# Redesigning a minibinder against an RNA 2',3'-cyclic phosphodiesterase

The target is an RNA 2',3'-cyclic phosphodiesterase from Spirochaetales, and the binder is a 63-residue minibinder.

Target sequence: MRLFYALTFDEQTLRSLSQIQDTLQPLLLKGRRTAINNLHLTLSFLGEQDPRLLANLTKGLQKLPCDPISLEFSQLGMFTKPGGNIIWLGITKSQQLRTLQSYLVSMLKELPVQFTDSPFTEHVTLFRNAHLVSLPETTRLNCSIQAIRLMHSHQVQGVLTYTPISSNYLSEK

Starting binder sequence: MRRDEMTRKERRELERLIRRYRYFSKGGDEEENFQAAAAYSAMEAMAKTNLGAAIELKERLAQ

Here is the predicted structure of the unmutated complex.
């Protein structure tokens, strides 16, 4: 199973992200838009994992702090690669988020899980395989997290779909 | 403009970036696309400031 841990957003934040995507859409020469149900902030990408590890990965998820997390979207970014660009929205650095991510990684290192320990770059992917005419400026926006989730990445009828396996819903303020 | 040498630290970083790019280029998820593009952009940044890196990247990525 292809797995990752992610933060997912409340409905208002998803609407804000969708509006940013709507603003960018007419500026694209090509590209694939991230579906609203797939919008997320990755905490740790695990790749292919043995399904027998799901119980341990779920227990790890439930041990994470569930205090409210309030973030701020920063500027749009774009990375160039052969085949098309990645357009992403940055997140203003947050010690709370970095501490959470570090705690998650430390817990994963105690499990028989192989994963790439990559530098943490806080972002939300908006478009992939994209060619954009110009990258507009954006206003900083509040970002409200609904849950920390263990996600299954799979194809459903040929459509890339992220399905929550387990969730740790953050406390409401 | 220096054309020929990377430090040992720069060499290790280039090797790491090439491996990451190749690994993540095989996947289709948003995170894999992001990581591949981030690695590629970092390699391009090295190539702009280091001719040895630029030459090696042309050779290795042409493979």

Every structure and every binding outcome described here is computed, and none has been measured in the lab.

1. What happens when a charge flips on the binder's helix 1 and a proline enters near the start of its helix 2, as R20E + E31P? The pair comes out far behind the starting design in the prediction. In the start, the binder's R20 hydrogen-bonds to the target's S118, while E31 hydrogen-bonds to T42 and rests against T42 and F45. With both swaps in, the model no longer places either residue reliably, so there are no new contacts to read. Proline is a poor fit inside most helices, which may contribute, but the two swaps arrive together and neither can be blamed alone. The starting design remains the current lead.

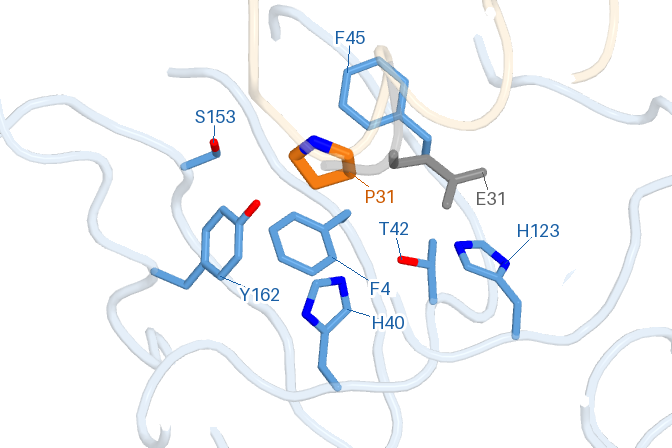
Close-up of E31P near the target's T42 and F45, with the old side chain in gray, the new one in orange and the target's residues in blue. In every panel, a dashed line is a polar contact in that particular model; the description keeps to bonds found in a majority of the models.

2. Does the binder need the large aromatic ring at position 24, near the end of helix 1, or will F24A do? The swap makes almost no difference in the prediction. F24 lies against the target's F45 and T116, and the much smaller alanine keeps no steady contact with either. The binder's N33 also loses its contact with R128. Since the computed result hardly moves, the ring probably contributes little here, despite looking like a natural anchor. The variant is not carried forward.

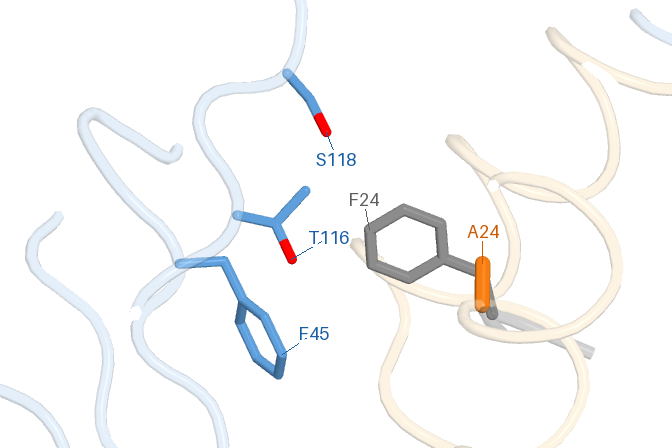
Close-up of F24A, with the target's F45, T116 and S118.

3. At the start of helix 2, can an acid be made one carbon shorter, as E30D? This variant comes out ahead in the prediction. E30 forms a salt bridge with the target's R128, hydrogen-bonds to T34 and Y162, and adds a backbone hydrogen bond to Y162. D30 gives up T34 but keeps the salt bridge and both kinds of hydrogen bond to Y162, while also touching H40. A likely reading is that the negative charge is what matters and that the shorter side chain carries it well enough. E30D becomes the current lead, so later variants start from D30.

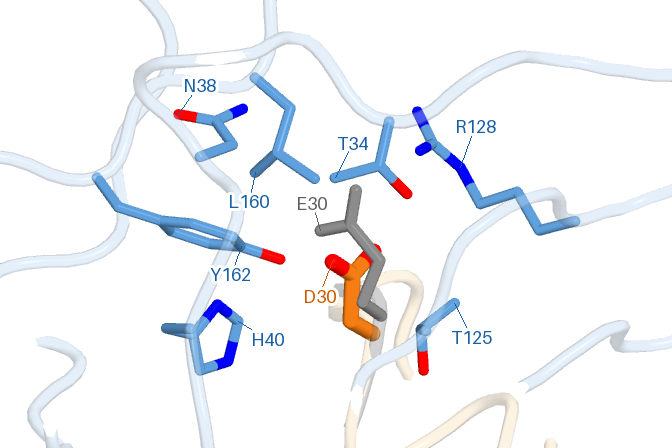
Close-up of E30D, with the target's H40, T125, R128 and Y162.

4. One residue along, what if the charged E31 becomes a small, neutral serine, E31S? The variant is computed to be strongly unfavorable, far behind the current lead. E31 rests against the target's T42 and F45. S31 still touches F45 and even gains a hydrogen bond to T42, so a new polar contact does not rescue the design. The loss of size and negative charge may be the cost, though the contacts alone do not prove it. E31 stays.

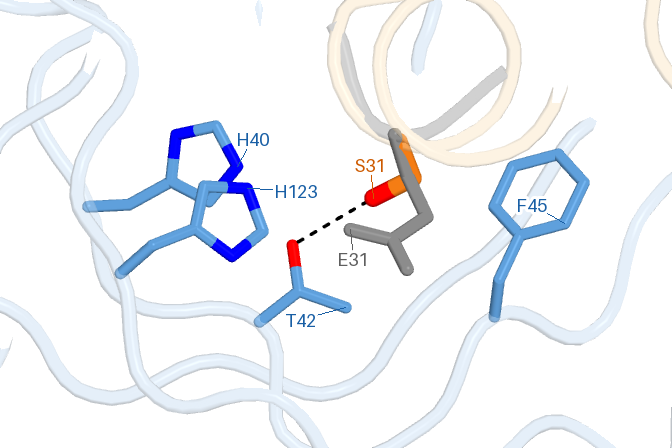
Close-up of E31S, with the target's H40, T42, F45 and H123.

5. With aspartate now at position 30, would a rigid proline serve there instead, as D30P? It comes out behind in the prediction. D30's salt bridge with the target's R128 disappears, along with its side-chain and backbone hydrogen bonds to Y162. P30 offers only nonpolar contact with R128 and L160. Proline has no charge to pair with an arginine, which probably explains at least part of the loss. The current lead keeps D30.

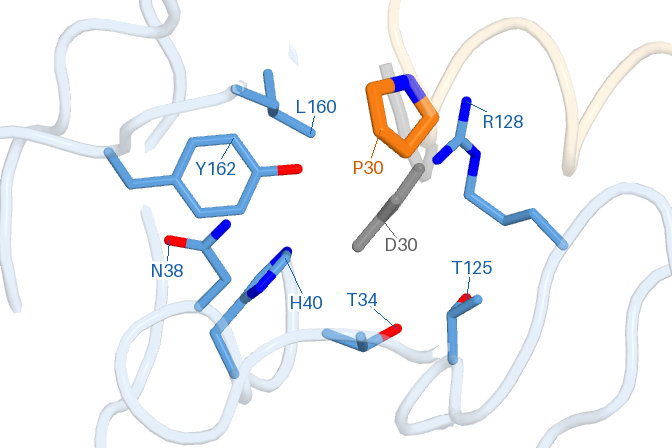
Close-up of D30P, with the target's R128, L160 and Y162.

6. Can two polar positions on helix 2 be changed gently, with E31Q + S41N? The pair is computed to be unfavorable. Yet the listed contacts do not change: position 31 still rests against the target's T42 and F45, and position 41 still touches F79 and hydrogen-bonds to the backbone of T80. The contacts therefore leave the result unexplained. Glutamine is nearly the size of glutamate but lacks its charge, which is one possible cause, while the asparagine could equally be responsible. Neither swap is kept.

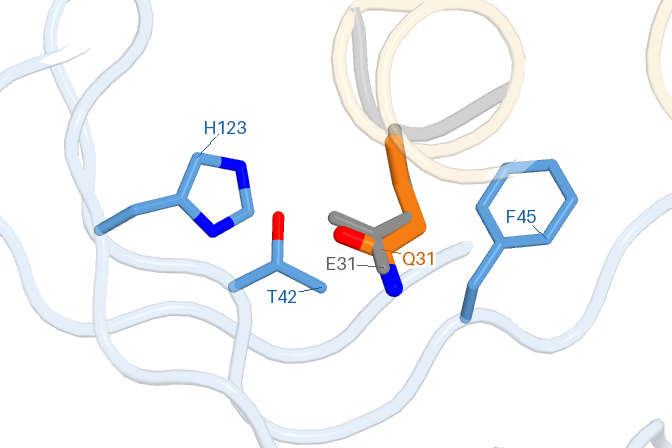
Close-up of E31Q, with the target's T42, F45 and H123.

7. Further along helix 2, is a bulky tyrosine better than a compact amide at position 40, or does Y40N improve on it? The asparagine comes out ahead in the prediction. Y40 lies against the target's K81 and P82. N40 lets go of P82 but stays on K81 and gains a side-chain hydrogen bond to the backbone of T80. Nearby, the binder's N33 picks up a hydrogen bond to K81. A small polar side chain probably suits this polar edge better than a large ring. Y40N is carried forward, and the current lead now has D30 and N40.

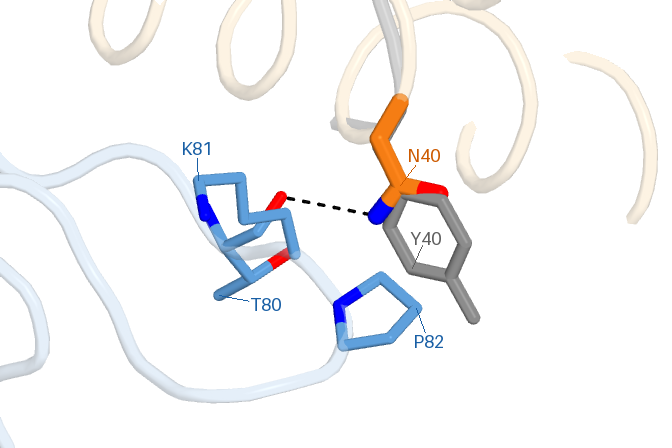
Close-up of Y40N, with the target's T80, K81 and P82.

8. What does a positive charge do near the binder's far end, on helix 3, as A62K? It leaves the prediction about where it was. Neither A62 nor K62 makes a steady contact with the target, so a neutral result is unsurprising. Adding charge away from the interface seems to offer no computed gain here, and the current lead is unchanged.

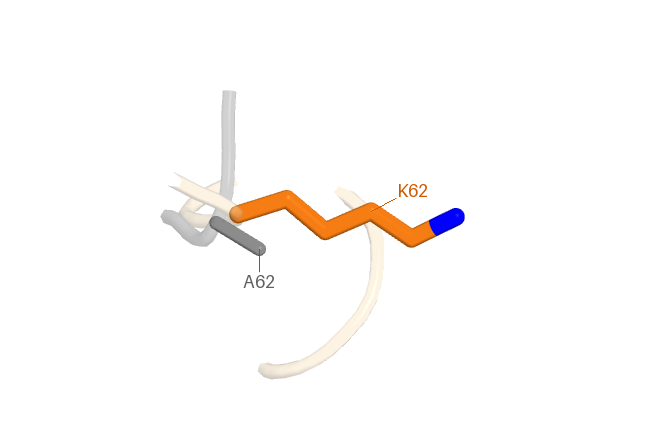
Close-up of A62K, with no target residue near enough to be drawn.

9. Does E31S fare any differently now that N40 is in place? It does not: the variant again falls far behind in the prediction. As before, serine trades contact with the target's T42 for a hydrogen bond to it and stays against F45. This time helix 1 also loses contacts, from R20 to P119, Y23 to T116 and F24 to S118. The same swap failing in two backgrounds makes a preference for glutamate over serine more believable, even if the contacts do not fully explain it. E31 remains.

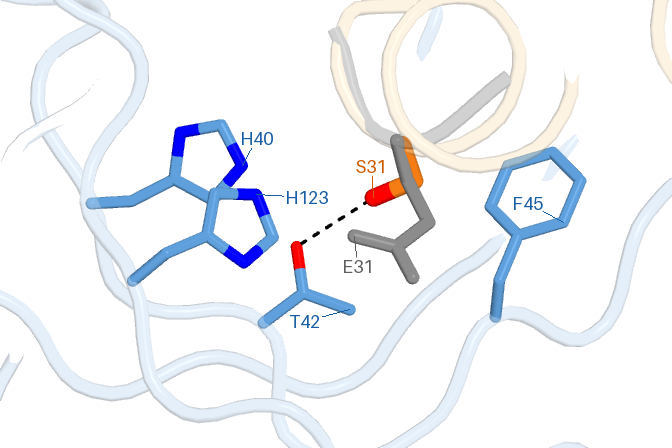
Close-up of E31S in the updated design, with the target's H40, T42, F45 and H123.

10. On helix 1, can an aromatic residue give way to a long, positively charged one, Y23R? The prediction barely changes. Y23 touches the target's T116 and hydrogen-bonds to it, whereas R23 makes only marginal contact. Elsewhere, the binder's N40 gains contact with T80 and S41 with F79. The lost hydrogen bond seems to be worth little, or is offset by those small gains. The current lead keeps Y23.

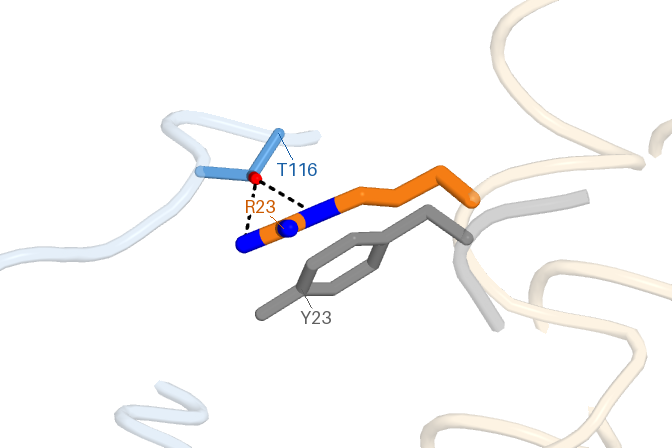
Close-up of Y23R, with the target's T116.

11. What if the loop before helix 2 gets a bulky residue while the helix gets a small polar one, G28L + A38S? The pair comes out far behind in the prediction. In the lead, G28 only grazes the target's R128 and L160, and A38 rests against F79. In the variant, the model finds no dependable placement for either position. Leucine is much larger than glycine and may not be accommodated in the loop, but the serine arrives with it, so the blame cannot be divided. Both original residues stay.

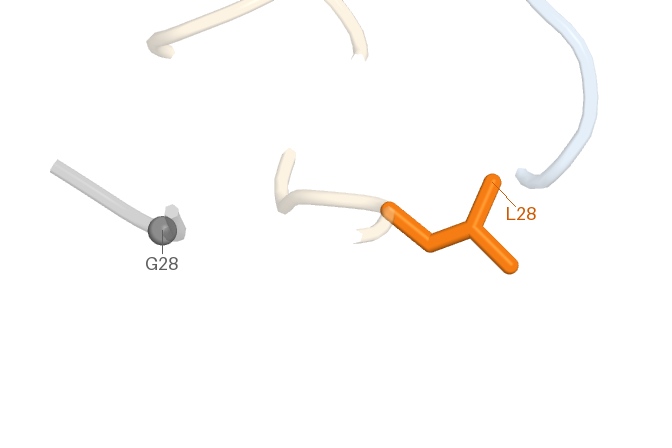
Close-up of G28L, laid onto the earlier design's pose, with no target residue near enough to be drawn.

12. Can helix 2 accept a reversed charge at position 32 together with a histidine at 44, as E32R + E44H? This is computed to be strongly unfavorable. E32 forms a salt bridge with the target's R2 and touches F45, and R32 instead sets a positive charge beside that arginine. At the other site, E44's hydrogen bond to T80 is lost, and H44 finds no steady contact. Repulsion between like charges is a plausible main cause, though the histidine could add to the damage. Neither swap is kept.

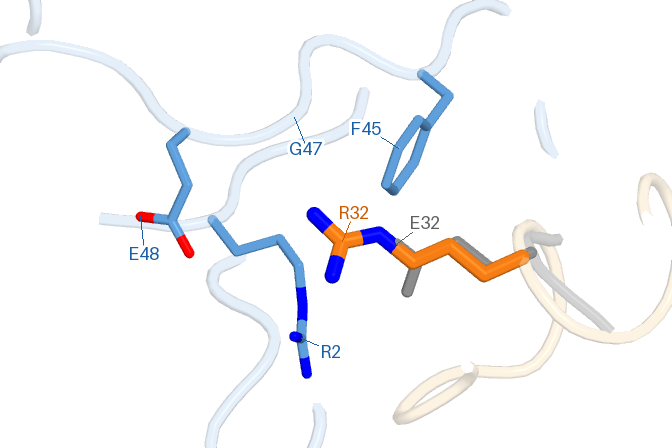
Close-up of E32R, with the target's R2 and F45.

13. If a negative charge suits position 32, is the shorter acid in E32D good enough? It still comes out far behind in the prediction. D32 keeps the salt bridge with the target's R2 but loses the contact with F45, and several helix 1 contacts fade too. Here the charge alone appears insufficient. Glutamate's extra length probably matters because it allows contact with F45 as well as R2. The current lead keeps E32.

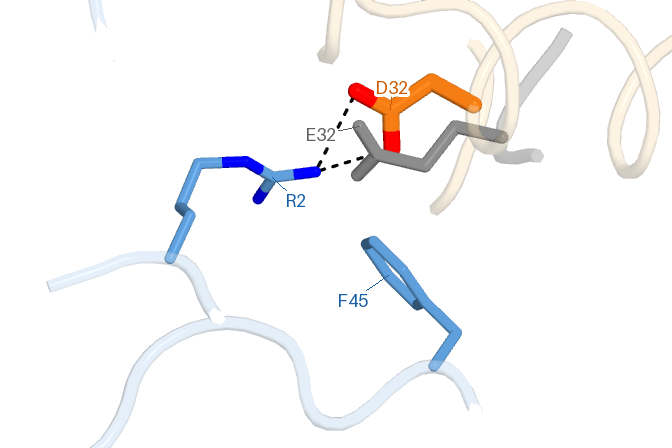
Close-up of E32D, with the target's R2 and F45.

14. What does the opposite charge do at position 31, as E31K? The variant lands far behind in the prediction. E31's contacts with the target's T42 and F45 have no reliable replacement, because the model does not settle on a placement for K31. Lysine is long enough to reach but carries the opposite charge, so the result fits a preference for an acid here. E31 stays once more.

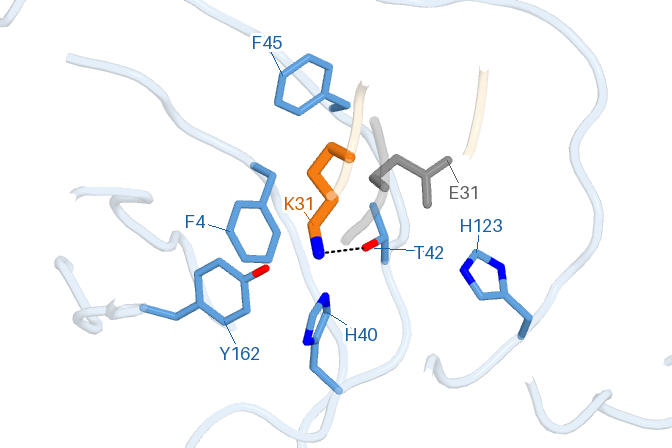
Close-up of E31K, with the target's T42, F45 and H123.

15. Can helix 2 reach further with two longer polar side chains, N33Q + A38K? This pair comes out ahead in the prediction. Q33 keeps the hydrogen bond to the target's K81 and trades contact with I86 for contact with R128. K38 still touches F79, as A38 did, and adds a hydrogen bond to T121. Some helix 1 contacts with P119, T116 and S118 disappear, yet the prediction improves anyway. The extra reach probably helps, but the swaps were never separated, so the credit is shared. Both are carried forward, giving a lead with D30, Q33, K38 and N40.

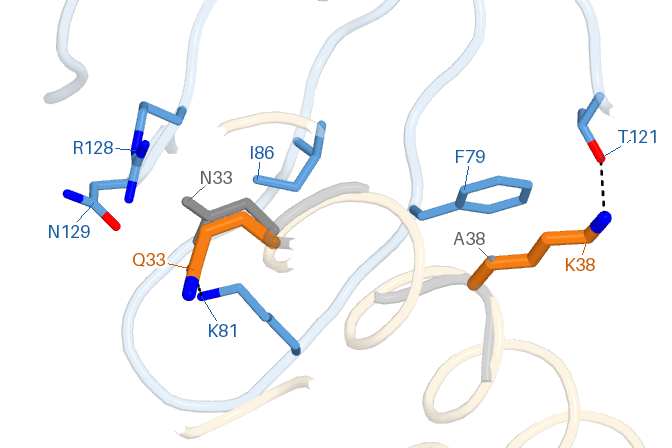
Close-up of N33Q and A38K, with the target's F79, K81, T121 and R128.

16. Does trading a hydroxyl for a methyl late in helix 2, as T49V, matter? The prediction stays essentially level. Neither T49 nor V49 has a steady contact with the target, which fits the flat result. The current lead keeps T49.

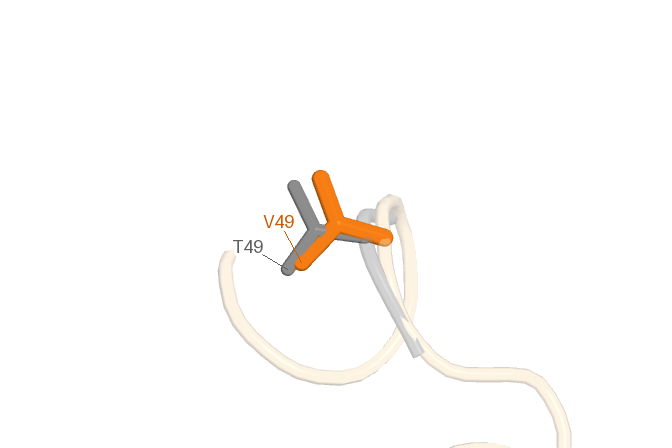
Close-up of T49V, with no target residue near enough to be drawn.

17. Is Y23R any more useful in the updated design? Again the prediction hardly shifts. Y23 now makes only marginal contact with the target's T116, and R23 does little more, grazing F115 and T116. With so little contact on either side of the swap, a neutral result is reasonable. Y23 stays.

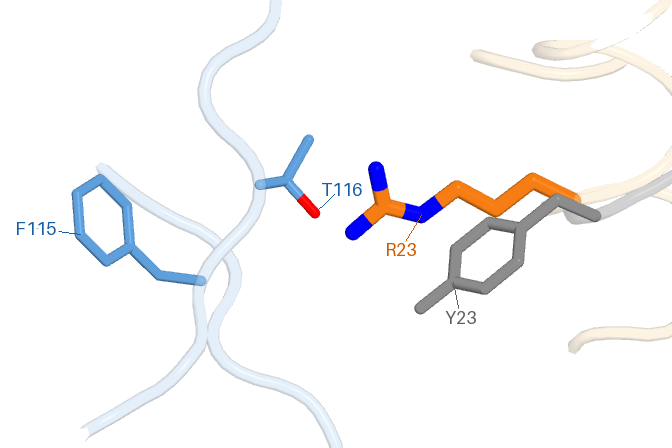
Close-up of Y23R in the updated design, with the target's F115 and T116.

18. Can the start of the helix 2 region take a larger loop residue and a greasy one, as G28Q + D30L? The pair is computed to be strongly unfavorable. In the lead, G28 makes a backbone hydrogen bond to the target's R128, while D30 forms a salt bridge with R128 and hydrogen-bonds to Y162. Neither new residue is placed dependably. Leucine cannot replace aspartate's charge, which likely hurts, though the contribution of Q28 remains unknown. Neither swap is kept.

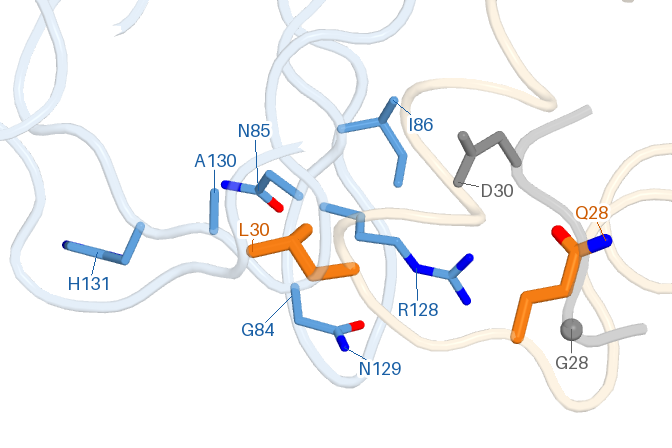
Close-up of G28Q and D30L, laid onto the earlier design's pose, with the target's R128 and N129.

The best design overall is therefore the one carrying E30D, N33Q, A38K and Y40N, and it is predicted to be far better than the start.

Final binder sequence: MRRDEMTRKERRELERLIRRYRYFSKGGDDEEQFQAAKANSAMEAMAKTNLGAAIELKERLAQ

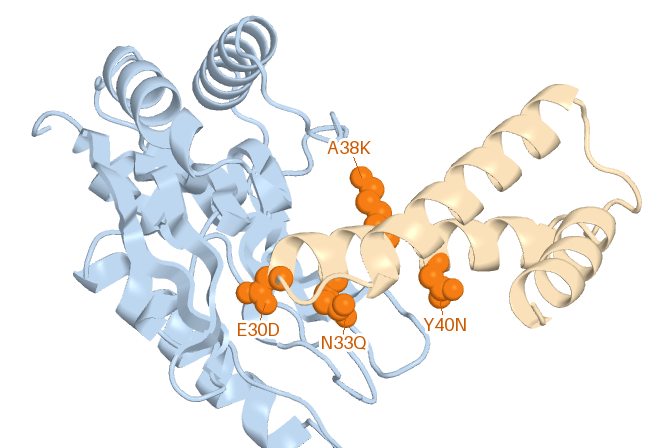
The whole final complex, with the target in pale blue, the binder in pale orange and the side chains that differ from the start as orange spheres.

What does this target want from a binder? The predictions favor a helix 2 that presents acids at its start and polar side chains further along. Position 30 favors a short acid that can pair with the target's R128 and hydrogen-bond to Y162; proline does worse, and leucine fails in a pair. Position 31 favors glutamate beside T42 and F45. Serine and lysine fall far behind there, while glutamine and proline were tried only alongside other swaps. Position 32 favors glutamate, with both the charge to meet R2 and the length to touch F45.

Further along, asparagine at 40 is favored over tyrosine, beside T80 and K81. Glutamine at 33 and lysine at 38 are favored as a pair, reaching K81, R128 and T121, but their separate value is unknown. The binder's D29, F34 and A37 also make contacts in the final model, with D29 bridging to R2 and F34 sitting among F79, W88, T121 and H123. None of the three was varied, so their importance is untested.

The predictions advise against placing positive charge near R2, losing the acid at 30 or 31, and shortening the one at 32. Bulk at G28 is a risk rather than a settled fault, since it was tested only in pairs. Positions 23, 49 and 62 tolerate the swaps tried, as did 24 in the starting design, so they offer little predicted gain. Contact counts can also mislead: a new hydrogen bond did not save serine at 31, and losing contacts on helix 1 did not stop the final pair of swaps from coming out ahead.